Designing a minibinder for an unspecific monooxygenase

The binder covers an exposed strand of its target, an unspecific monooxygenase from Obtectomera, along with neighbouring loops and a short helical stretch. This surface mixes nonpolar side chains with a few acidic ones.

Target sequence: MVIAANAFIIFLGGFETTSSTLAFLFLELAADQRVQEKMRKEVREVMERHNGNMAYEVLQELTYLEMVIQETLRLYPPFPSIQRMCTKDYTIPGTDIVVEKGTIVLFPTLGIQRDEQYFEDASGFVPERWADDRPPPPPGVYMPFGDGPRYCIGKRFAIIQMKCCLVKVLQHVRITPVPRGRNGTERTKPFEADPRSPLTLHPLDSRVKLTLL

Starting binder, 69 residues: GRKKLLGRVRMEGYPKPLIEEIAKEVDVRVFKDLGIYIIEFRDLDGQPLVVIAPISLPFELGDADDVLN

Folding the sequences together gives this model.
């Protein structure tokens, strides 16, 4: 069955607030069966240990799944840029540039999170970069939901929604790629976003093949 | 009538321009030792804006081919 990944996510329970991130995640899992199988193994082990219970504490045991979500958000931040208003005159450290009070400061989060000076193999999908034995990125370069108190609350709920969806999906289906382009040639990563999306990143082509296990 | 100059900031990897409308007076400064560049400008309403970006992130300023009367 070939289906747009975001339509499949809505069918599973209406996770519309996180559907675009999950669509990119499904595209990456389709392209990387090793990562998909590693996630499935973790999901099976944790769910078997807890008799299928998806309480918050159980979802926190899904360490590799969390790393996959983090890597998806690095390559495909829901908000590709963030803005902050300068609340007082501020000289940017190391420069003579004074940012006036009331100035809007814009950070191109998408470009920052894909920049080789901050992330080795920045265009690649490498969940293992988030392992506990790896140094974290410098402060301020990984903010897929922006910053501030309001975005922190939304981030927690979005991640929980994604975990619940992935636990349900990975136990029952294999996700594989569909042919793209004229002769079915797959394009290289990162996957392109739809320029018609008004506020957030959405995949240009979100189709994947689902096979029941 | 004065003409308004429309400009855009496009950055690699973005599906649409990062900034859609800017005034003509755009100042770009590169700080190699910090690994960044800084774009200072104002929008059509005079709102001051600053973009802080990694030096390796390509950008282009769009032409003001569309002239507002």
């Amino acid at each position: 069955m070939v289906i747009a990944a975001n339509a499949f996510i809505i069918f599973l329970g209406g996770f519309e607030t996180t559907s675009s991130t999950l669509a990119f995640l499904f595209l990456e899992l389709a392209a990387d069966q090793r990562v998909q199988e590693k996630m499935r193994k973790e999901v099976r082990e944790v769910m078997e240990r807890h008799n299928g219970n998806m309480a918050y504490e159980v979802l926190q045991e899904l360490t590799y799944l969390e790393m996959v979500i983090q890597e998806t958000l690095r390559l495909y931040p829901p908000f590709p840029s963030i803005q902050r208003m300068c609340t007082k005159d501020y000289t940017i450290p190391g420069t003579d540039i004074v940012v006036e009070k009331g100035t809007i400061v814009l950070f191109p989060t998408l470009g920052i999170q894909r920049d080789e000076q901050y992330f080795e193999d920045a265009s690649g999908f490498v969940p293992e970069r988030w392992a506990d034995d790896r140094p974290p990125p410098p402060p301020g370069v990984y903010m897929p939901f922006g910053d501030g108190p309001r975005y922190c609350i939304g981030k927690r709920f979005a991640i929980i929604q994604m975990k619940c969806c992935l636990v349900k999906v990975l136990q029952h289906v294999r996700i594989t790629p569909v042919p793209r382009g004229r002769n079915g040639t797959e394009r290289t990563k990162p996957f392109e976003a739809d320029p018609r999306s008004p506020l957030t990143l959405h995949p240009l082509d979100s189709r994947v093949k689902l096979t029941l296990l | 009538g004065r003409k308004k100059l429309l400009g855009r900031v496009r950055m690699e990897g973005y599906p649409k321009p990062l900034i859609e409308e800017i005034a003509k007076e755009v100042d770009v400064r590169v700080f190699k030792d910090l690994g960044i560049y800084i774009i200072e400008f104002r929008d059509l309403d005079g709102q001051p804006l600053v973009v802080i970006a990694p030096i390796s992130l390509p950008f282009e300023l769009g032409d003001a081919d569309d002239v507002l009367n």

All structures and outcomes here are computed predictions, not assay measurements. Each design alters the working design, the best binder so far, and its changes are kept only if it improves on that binder.

1. Binder Ile52 pairs backbones with target Leu106 and touches Val105 and Phe107, while binder Pro54 rests on target Ile112, Asp115 and Tyr118. Do Ile52 to Val and Pro54 to Leu weaken the hold? Result: Yes, the predicted hold is far weaker, with no reliable binding position. Lost nonpolar bulk or lost proline rigidity could be responsible.

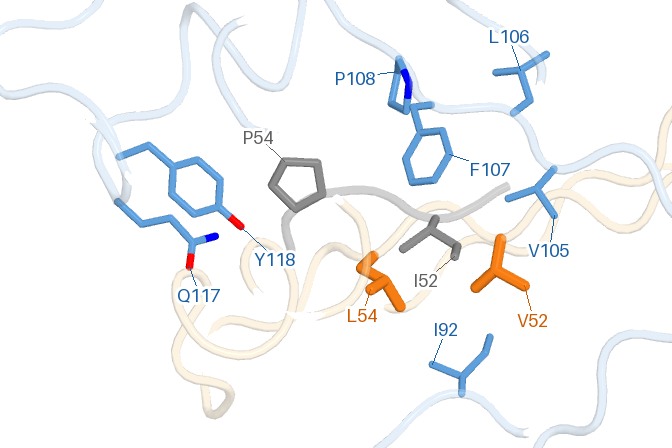
Ile52 to Val and Pro54 to Leu, overlaid on the earlier pose near target Val105, Phe107 and Tyr118, with old side chains gray, new ones orange and target residues blue. Throughout, dashed lines are the polar contacts of just the one model drawn; only those that persist from model to model count as bonds in the text.

2. Binder Ile38 lies against target Ile92 and Ile97, and binder Ala53 against target Pro108. Does binding rise after Ile38 to Leu and Ala53 to Glu? Result: No, predicted binding falls steeply, and the binder's placement becomes uncertain. Glutamate may be too large and polar for alanine's place.

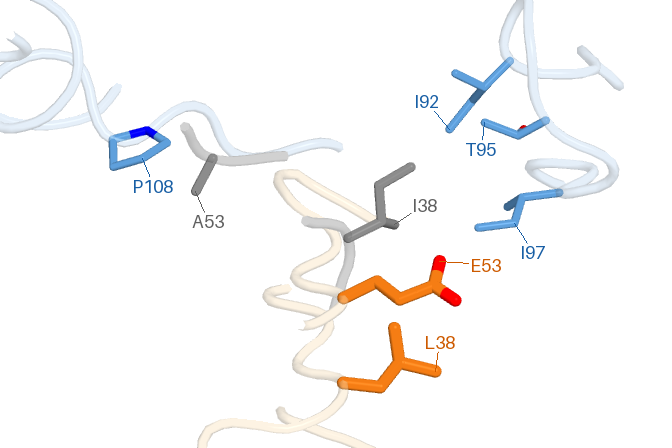
Ile38 to Leu and Ala53 to Glu, overlaid on the earlier pose near target Ile92, Ile97 and Pro108.

3. Binder Phe31 covers target Thr95 and Ile97, and binder Leu34 meets Gly94 in the same target loop. Do Phe31 to Tyr and Leu34 to Phe improve on the working design? Result: No, computed binding declines sharply, leaving no dependable complex. The added bulk may crowd that loop.

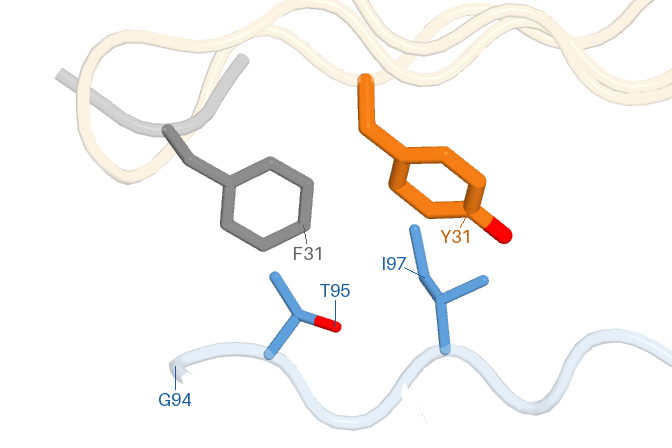
Phe31 to Tyr, overlaid on the earlier pose near target Thr95 and Ile97.

4. Binder Arg29 forms a salt bridge with target Asp96 and touches Ile97, which binder Glu40 only grazes. What do Arg29 to Thr and Glu40 to Tyr do to affinity? Result: They greatly lower predicted affinity, and no clear docking emerges. Threonine's inability to form the salt bridge is a plausible cause.

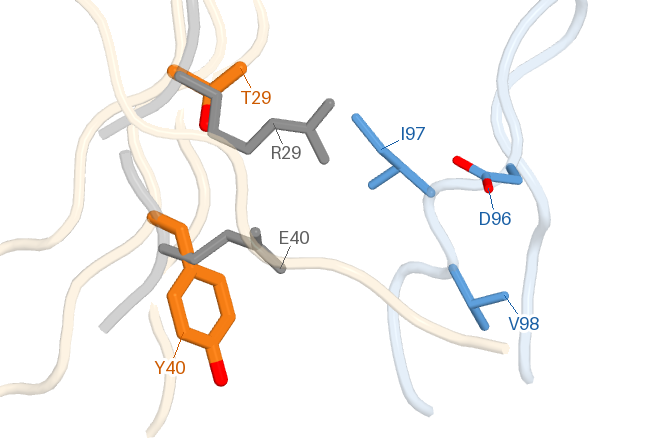
Arg29 to Thr and Glu40 to Tyr beside target Asp96, Ile97 and Val98.

5. In the binder's loops, Leu34 touches target Gly94 and Ser56 hydrogen-bonds to target Asp115. Do Leu34 to Ile and Ser56 to Asp loosen the hold? Result: Yes, the modelled hold is much looser, with no trustworthy placement. The new aspartate may repel target Asp115.

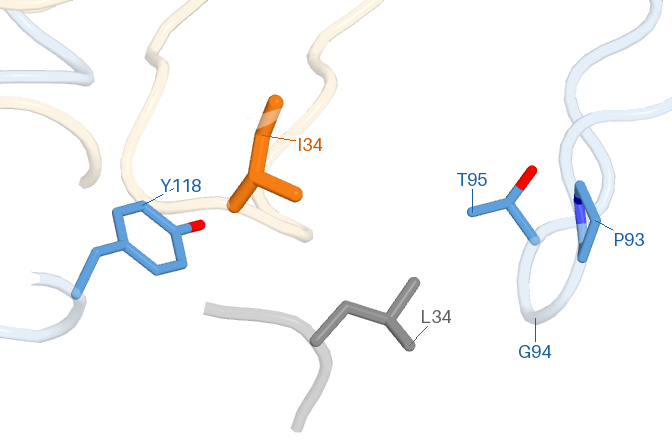
Leu34 to Ile, overlaid on the earlier pose near target Gly94.

6. Binder Lys16 hydrogen-bonds to the backbone of target Ser197, and binder Pro54 sits against target Ile112, Asp115 and Tyr118. Does binding increase with Lys16 to Ile and Pro54 to Val? Result: No, predicted binding drops heavily, and the arrangement is unresolved. Isoleucine's side chain cannot hydrogen-bond, and valine may fit less neatly than proline.

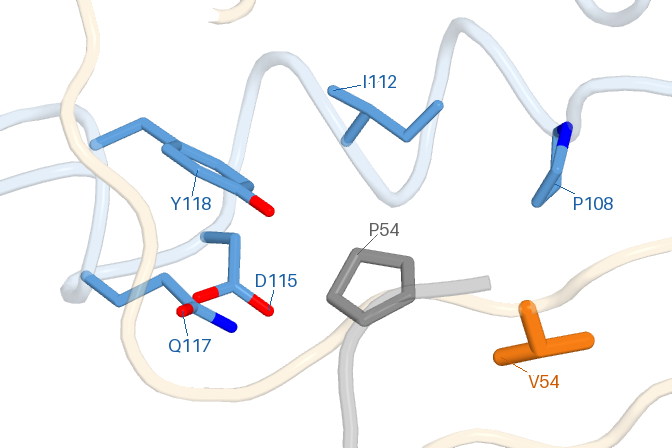
Pro54 to Val, overlaid on the earlier pose near target Ile112, Asp115 and Tyr118.

7. Binder Arg29 and Arg42 form salt bridges with target Asp96 and Glu100 respectively. Binder Glu40 brushes target Ile97, and binder Ala53 meets target Pro108. Is binding better with Arg29 to Lys, Glu40 to Met, Arg42 to Lys and Ala53 to Ser? Result: No, it is predicted to be far worse, without a convincing complex. Lysine keeps the charge, so arginine's shape may matter, though the other changes could equally be responsible.

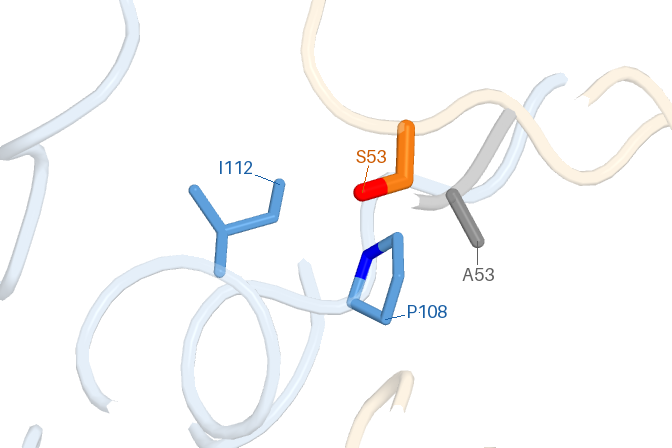
Ala53 to Ser beside target Pro108 and Ile112.

8. Binder Ile38, Ile52 and Ala53 cover target Ile92, Ile97, Val105, Phe107 and Pro108, while binder Arg42 pairs with target Glu100. How do Ile38 to Asp, Arg42 to Lys, Ile52 to Met and Ala53 to Gly affect affinity? Result: They cut computed affinity severely, leaving the position in doubt. Burying aspartate among isoleucines is probably costly, and glycine may loosen the strand.

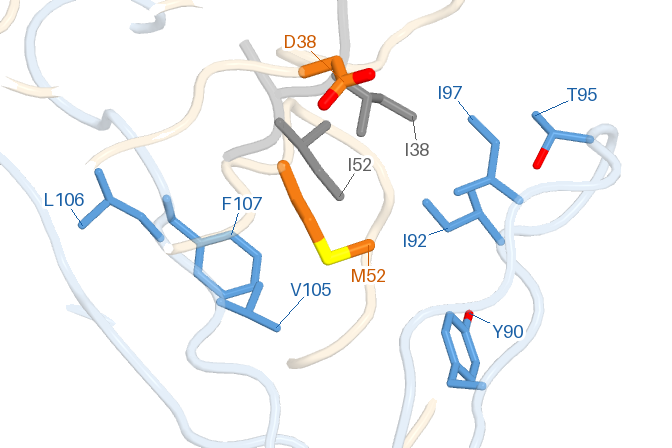
Ile52 to Met and Ile38 to Asp beside target Ile92, Ile97, Val105 and Phe107.

9. Binder Gln47 hydrogen-bonds to the backbone of target Gly102 and touches Ile104, while binder Ser56 bonds to target Asp115. Do Gln47 to Ile and Ser56 to Asn reduce the hold? Result: Yes, the expected hold is greatly reduced, with no settled docking. Isoleucine cannot supply glutamine's bond, and asparagine may be too long to copy serine's.

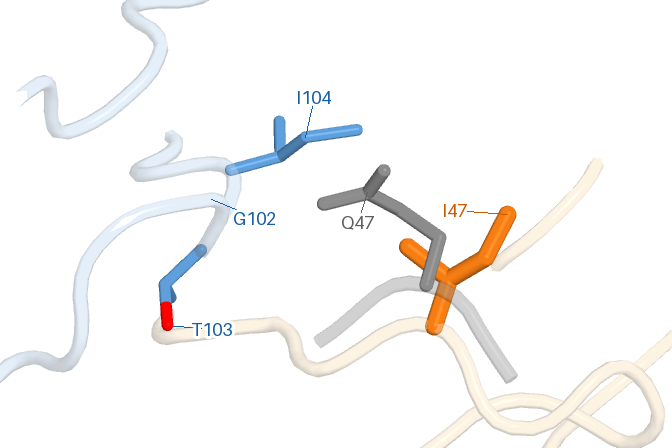
Gln47 to Ile beside target Gly102, Thr103 and Ile104.

10. Binder Lys16 bonds to target Ser197, while binder Arg29, Phe31 and Leu34 line the target loop from Gly94 to Ile97. Does binding rise after Lys16 to Thr, Arg29 to Glu, Phe31 to Asp and Leu34 to Glu? Result: No, predicted binding plunges, and the binder cannot be placed reliably. The new acids probably repel target Asp96 while removing nonpolar cover.

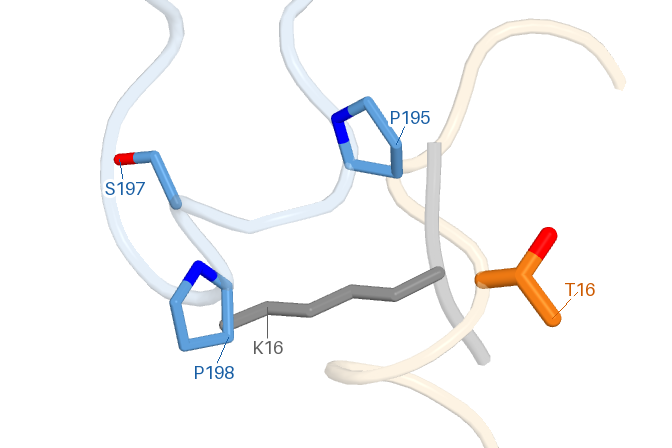
Lys16 to Thr beside target Pro195, Ser197 and Pro198.

11. Binder Gly13 skims target Leu110 and Arg114, and binder Tyr14 nestles among target Pro80, Pro108 and Leu110, hydrogen-bonding to the backbone there. Binder Phe31 covers target Thr95 and Ile97, and binder Ser56 bonds to target Asp115. Do Gly13 to Phe, Tyr14 to His, Phe31 to Ile and Ser56 to Met improve binding? Result: No, modelled binding declines drastically, with no credible complex. Losing large rings, glycine's flexibility or serine's hydroxyl could each contribute.

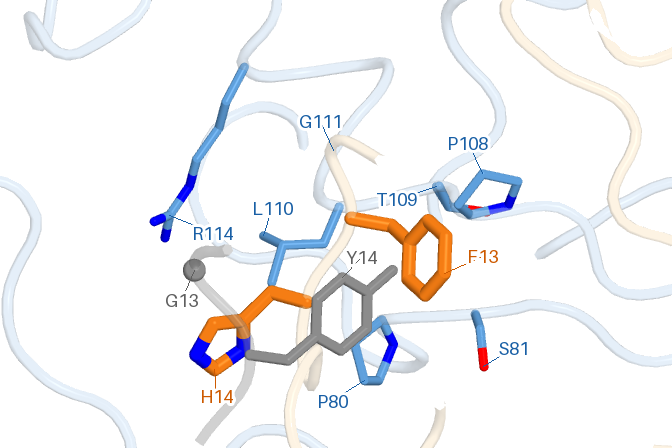
Tyr14 to His and Gly13 to Phe beside target Pro80, Pro108, Leu110 and Arg114.

12. Binder Lys16 bonds to target Ser197, and binder Glu40 grazes target Ile97. Binder Pro48 touches target Thr103 and pairs backbones with target Ile104, on which binder Leu49 rests. What do Lys16 to Pro, Glu40 to Lys, Pro48 to Lys and Leu49 to Lys do to affinity? Result: They raise predicted affinity, and this becomes the working design. Binder Lys48 keeps proline's contacts and adds a salt bridge to target Glu100. Binder Lys49 lies across target Ile104 and Leu106, binder Lys40 bonds to the backbone of target Val98, and binder Pro16 meets target Pro198. Binder Leu18 gains a backbone bond to target Ser81 and contact with Pro108 and Leu110, while binder Tyr14 loses target Pro80 and its bond to Pro108. Positive charge probably suits the acidic target loop, although no change is tested alone.

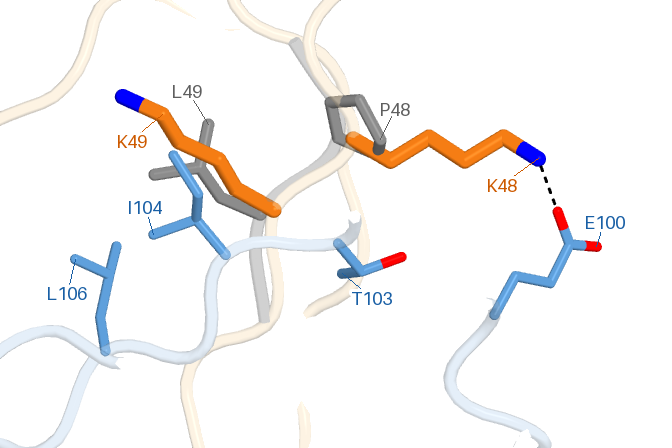
Pro48 to Lys and Leu49 to Lys beside target Glu100, Ile104 and Leu106.

13. Binder Glu21 touches target Leu106, and binder Arg29 pairs with target Asp96. Binder Ile38 meets target Ile92 and Ile97, and binder Pro54 meets target Ile112, Asp115 and Tyr118. Do Glu21 to Ile, Arg29 to Tyr, Ile38 to Met and Pro54 to Thr weaken the hold? Result: Yes, the predicted hold is far weaker. Binder Thr54 keeps proline's contacts and bonds to target Asp115, but binder Ile21 disengages, and Tyr29 and Met38 retain only target Ile97. Losing the salt bridge and nonpolar packing may outweigh the new bond.

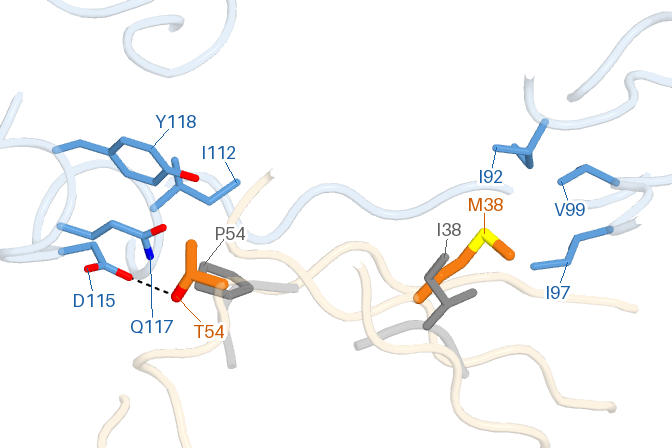
Pro54 to Thr and Ile38 to Met beside target Ile92, Ile97, Asp115 and Tyr118.

14. Binder Phe31 covers target Thr95 and Ile97, and binder Leu57 covers target Pro108 and Gly111. Does binding rise after Phe31 to Tyr and Leu57 to Ala? Result: No, computed binding falls. Binder Tyr31 keeps the ring's contacts and bonds to target Asp96, whereas binder Ala57 makes no lasting contact. Shortening the leucine is the likelier cause.

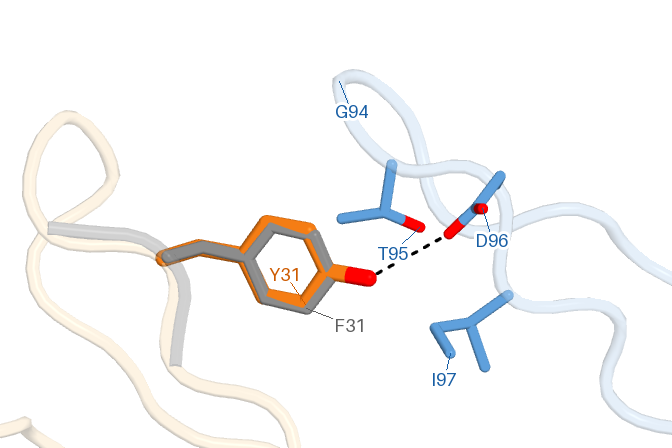
Phe31 to Tyr beside target Thr95, Asp96 and Ile97.

15. Binder Lys49 spans target Ile104 and Leu106, and binder Leu57 rests on target Pro108 and Gly111. Do Lys49 to Phe and Leu57 to Asn improve on the working design? Result: No, predicted binding declines sharply. Binder Phe49 keeps the same partners, but Asn57 disengages and the binder shifts, with its Met11 and Leu18 leaving target Pro108. This again suggests that leucine helps anchor the binder.

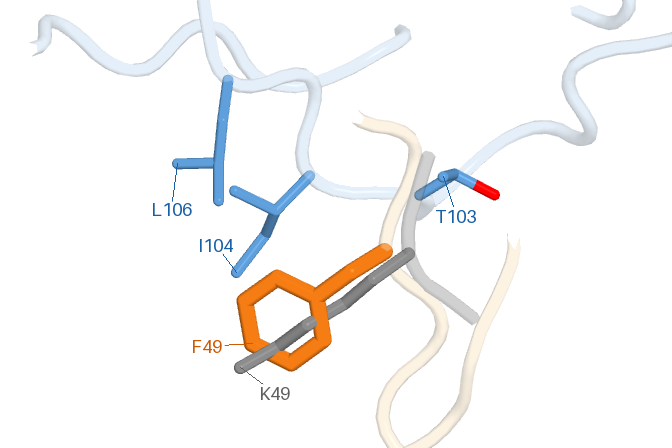
Lys49 to Phe beside target Ile104 and Leu106.

16. Binder Pro15 touches target Pro195, and binder Ile36 brushes target Tyr118. Binder Gln47 bonds to target Gly102, and binder Lys48 pairs with target Glu100. How do Pro15 to Phe, Ile36 to Phe, Gln47 to Tyr and Lys48 to Trp affect affinity? Result: They lower expected affinity greatly. The binder shifts, its Phe15 and Tyr47 lack stable contacts, and its Phe36 only skims target Ile92 and Thr95. Binder Trp48 keeps the backbone pairing without the salt bridge. Aromatic bulk seems a poor substitute for these polar links.

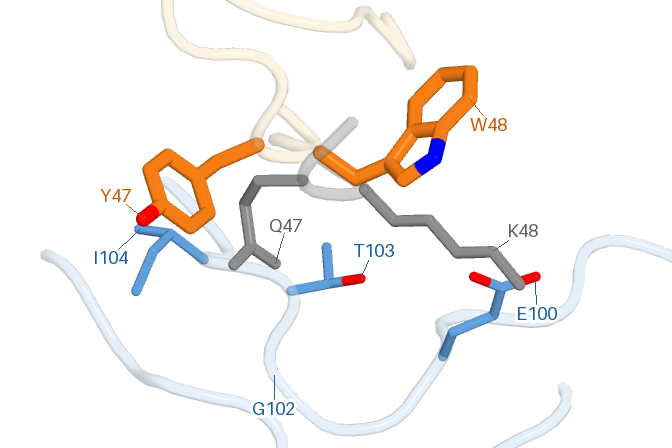
Lys48 to Trp and Gln47 to Tyr beside target Glu100, Gly102 and Ile104.

17. Binder Lys3, in a loop, has no consistent target partner, while binder Glu21, on a strand, touches target Leu106. Do Lys3 to Arg and Glu21 to Phe reduce the hold? Result: No, the predicted hold becomes much firmer, and both changes are kept. Neither new residue touches the target steadily, so their contacts do not explain the gain. Elsewhere, binder Val9 reaches target Pro108, binder Met11 moves from target Pro108 to Leu110, and binder Tyr14 regains target Pro80, suggesting an indirect effect.

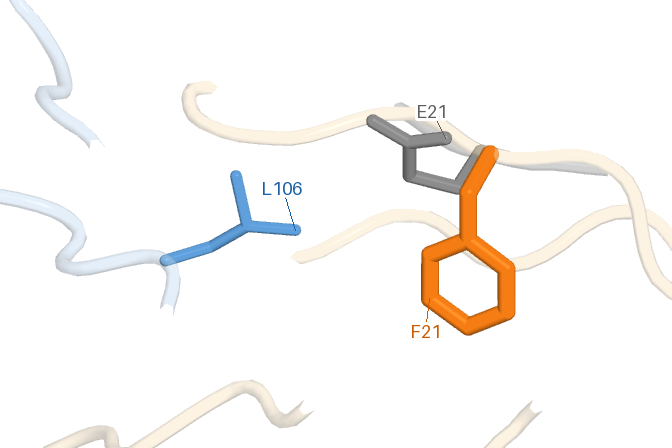
Glu21 to Phe beside target Leu106.

Design 17 is the best overall, predicted to bind far better than the start. It carries Lys3 to Arg, Lys16 to Pro, Glu21 to Phe, Glu40 to Lys, Pro48 to Lys and Leu49 to Lys.

Final sequence: GRRKLLGRVRMEGYPPPLIEFIAKEVDVRVFKDLGIYIIKFRDLDGQKKVVIAPISLPFELGDADDVLN

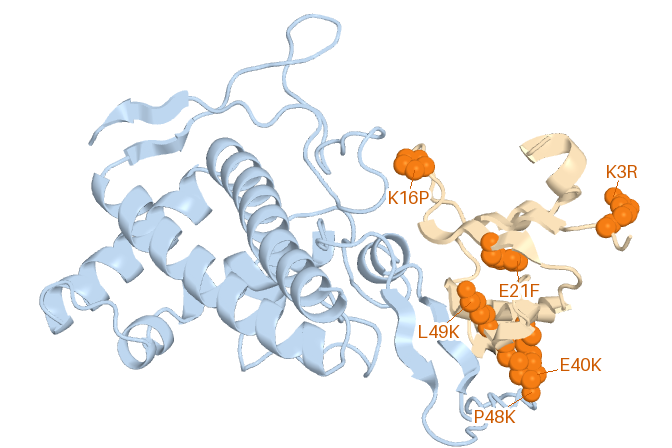
The final complex, with the target pale blue, the binder pale orange and side chains that differ from the start as orange spheres.

The predictions favor a binder strand, residues 48 to 52, paired with the backbone of target Ile104 and Leu106. Around it they favor nonpolar packing: binder Phe31, Leu34 and Ile38 on the target loop, Ile52 on the target strand, and binder Ala53, Pro54 and Leu57 toward target Pro108 and the adjoining helix. Binder Tyr14, Pro15, Pro16 and Leu18 extend this cover. Favored polar pairs are binder Arg29 with target Asp96, Lys48 with target Glu100, Gln47 with target Gly102, and Ser56 with target Asp115. Binder Arg3 and Phe21 are favored together, for unclear reasons.

Because changes always come in groups, preferences at single positions remain inferences. The predictions disfavor acids facing the target's acidic or nonpolar patches, aromatic replacements at binder positions 47 and 48, a small or polar residue at 57, and the loss of binder Arg29 or Pro54.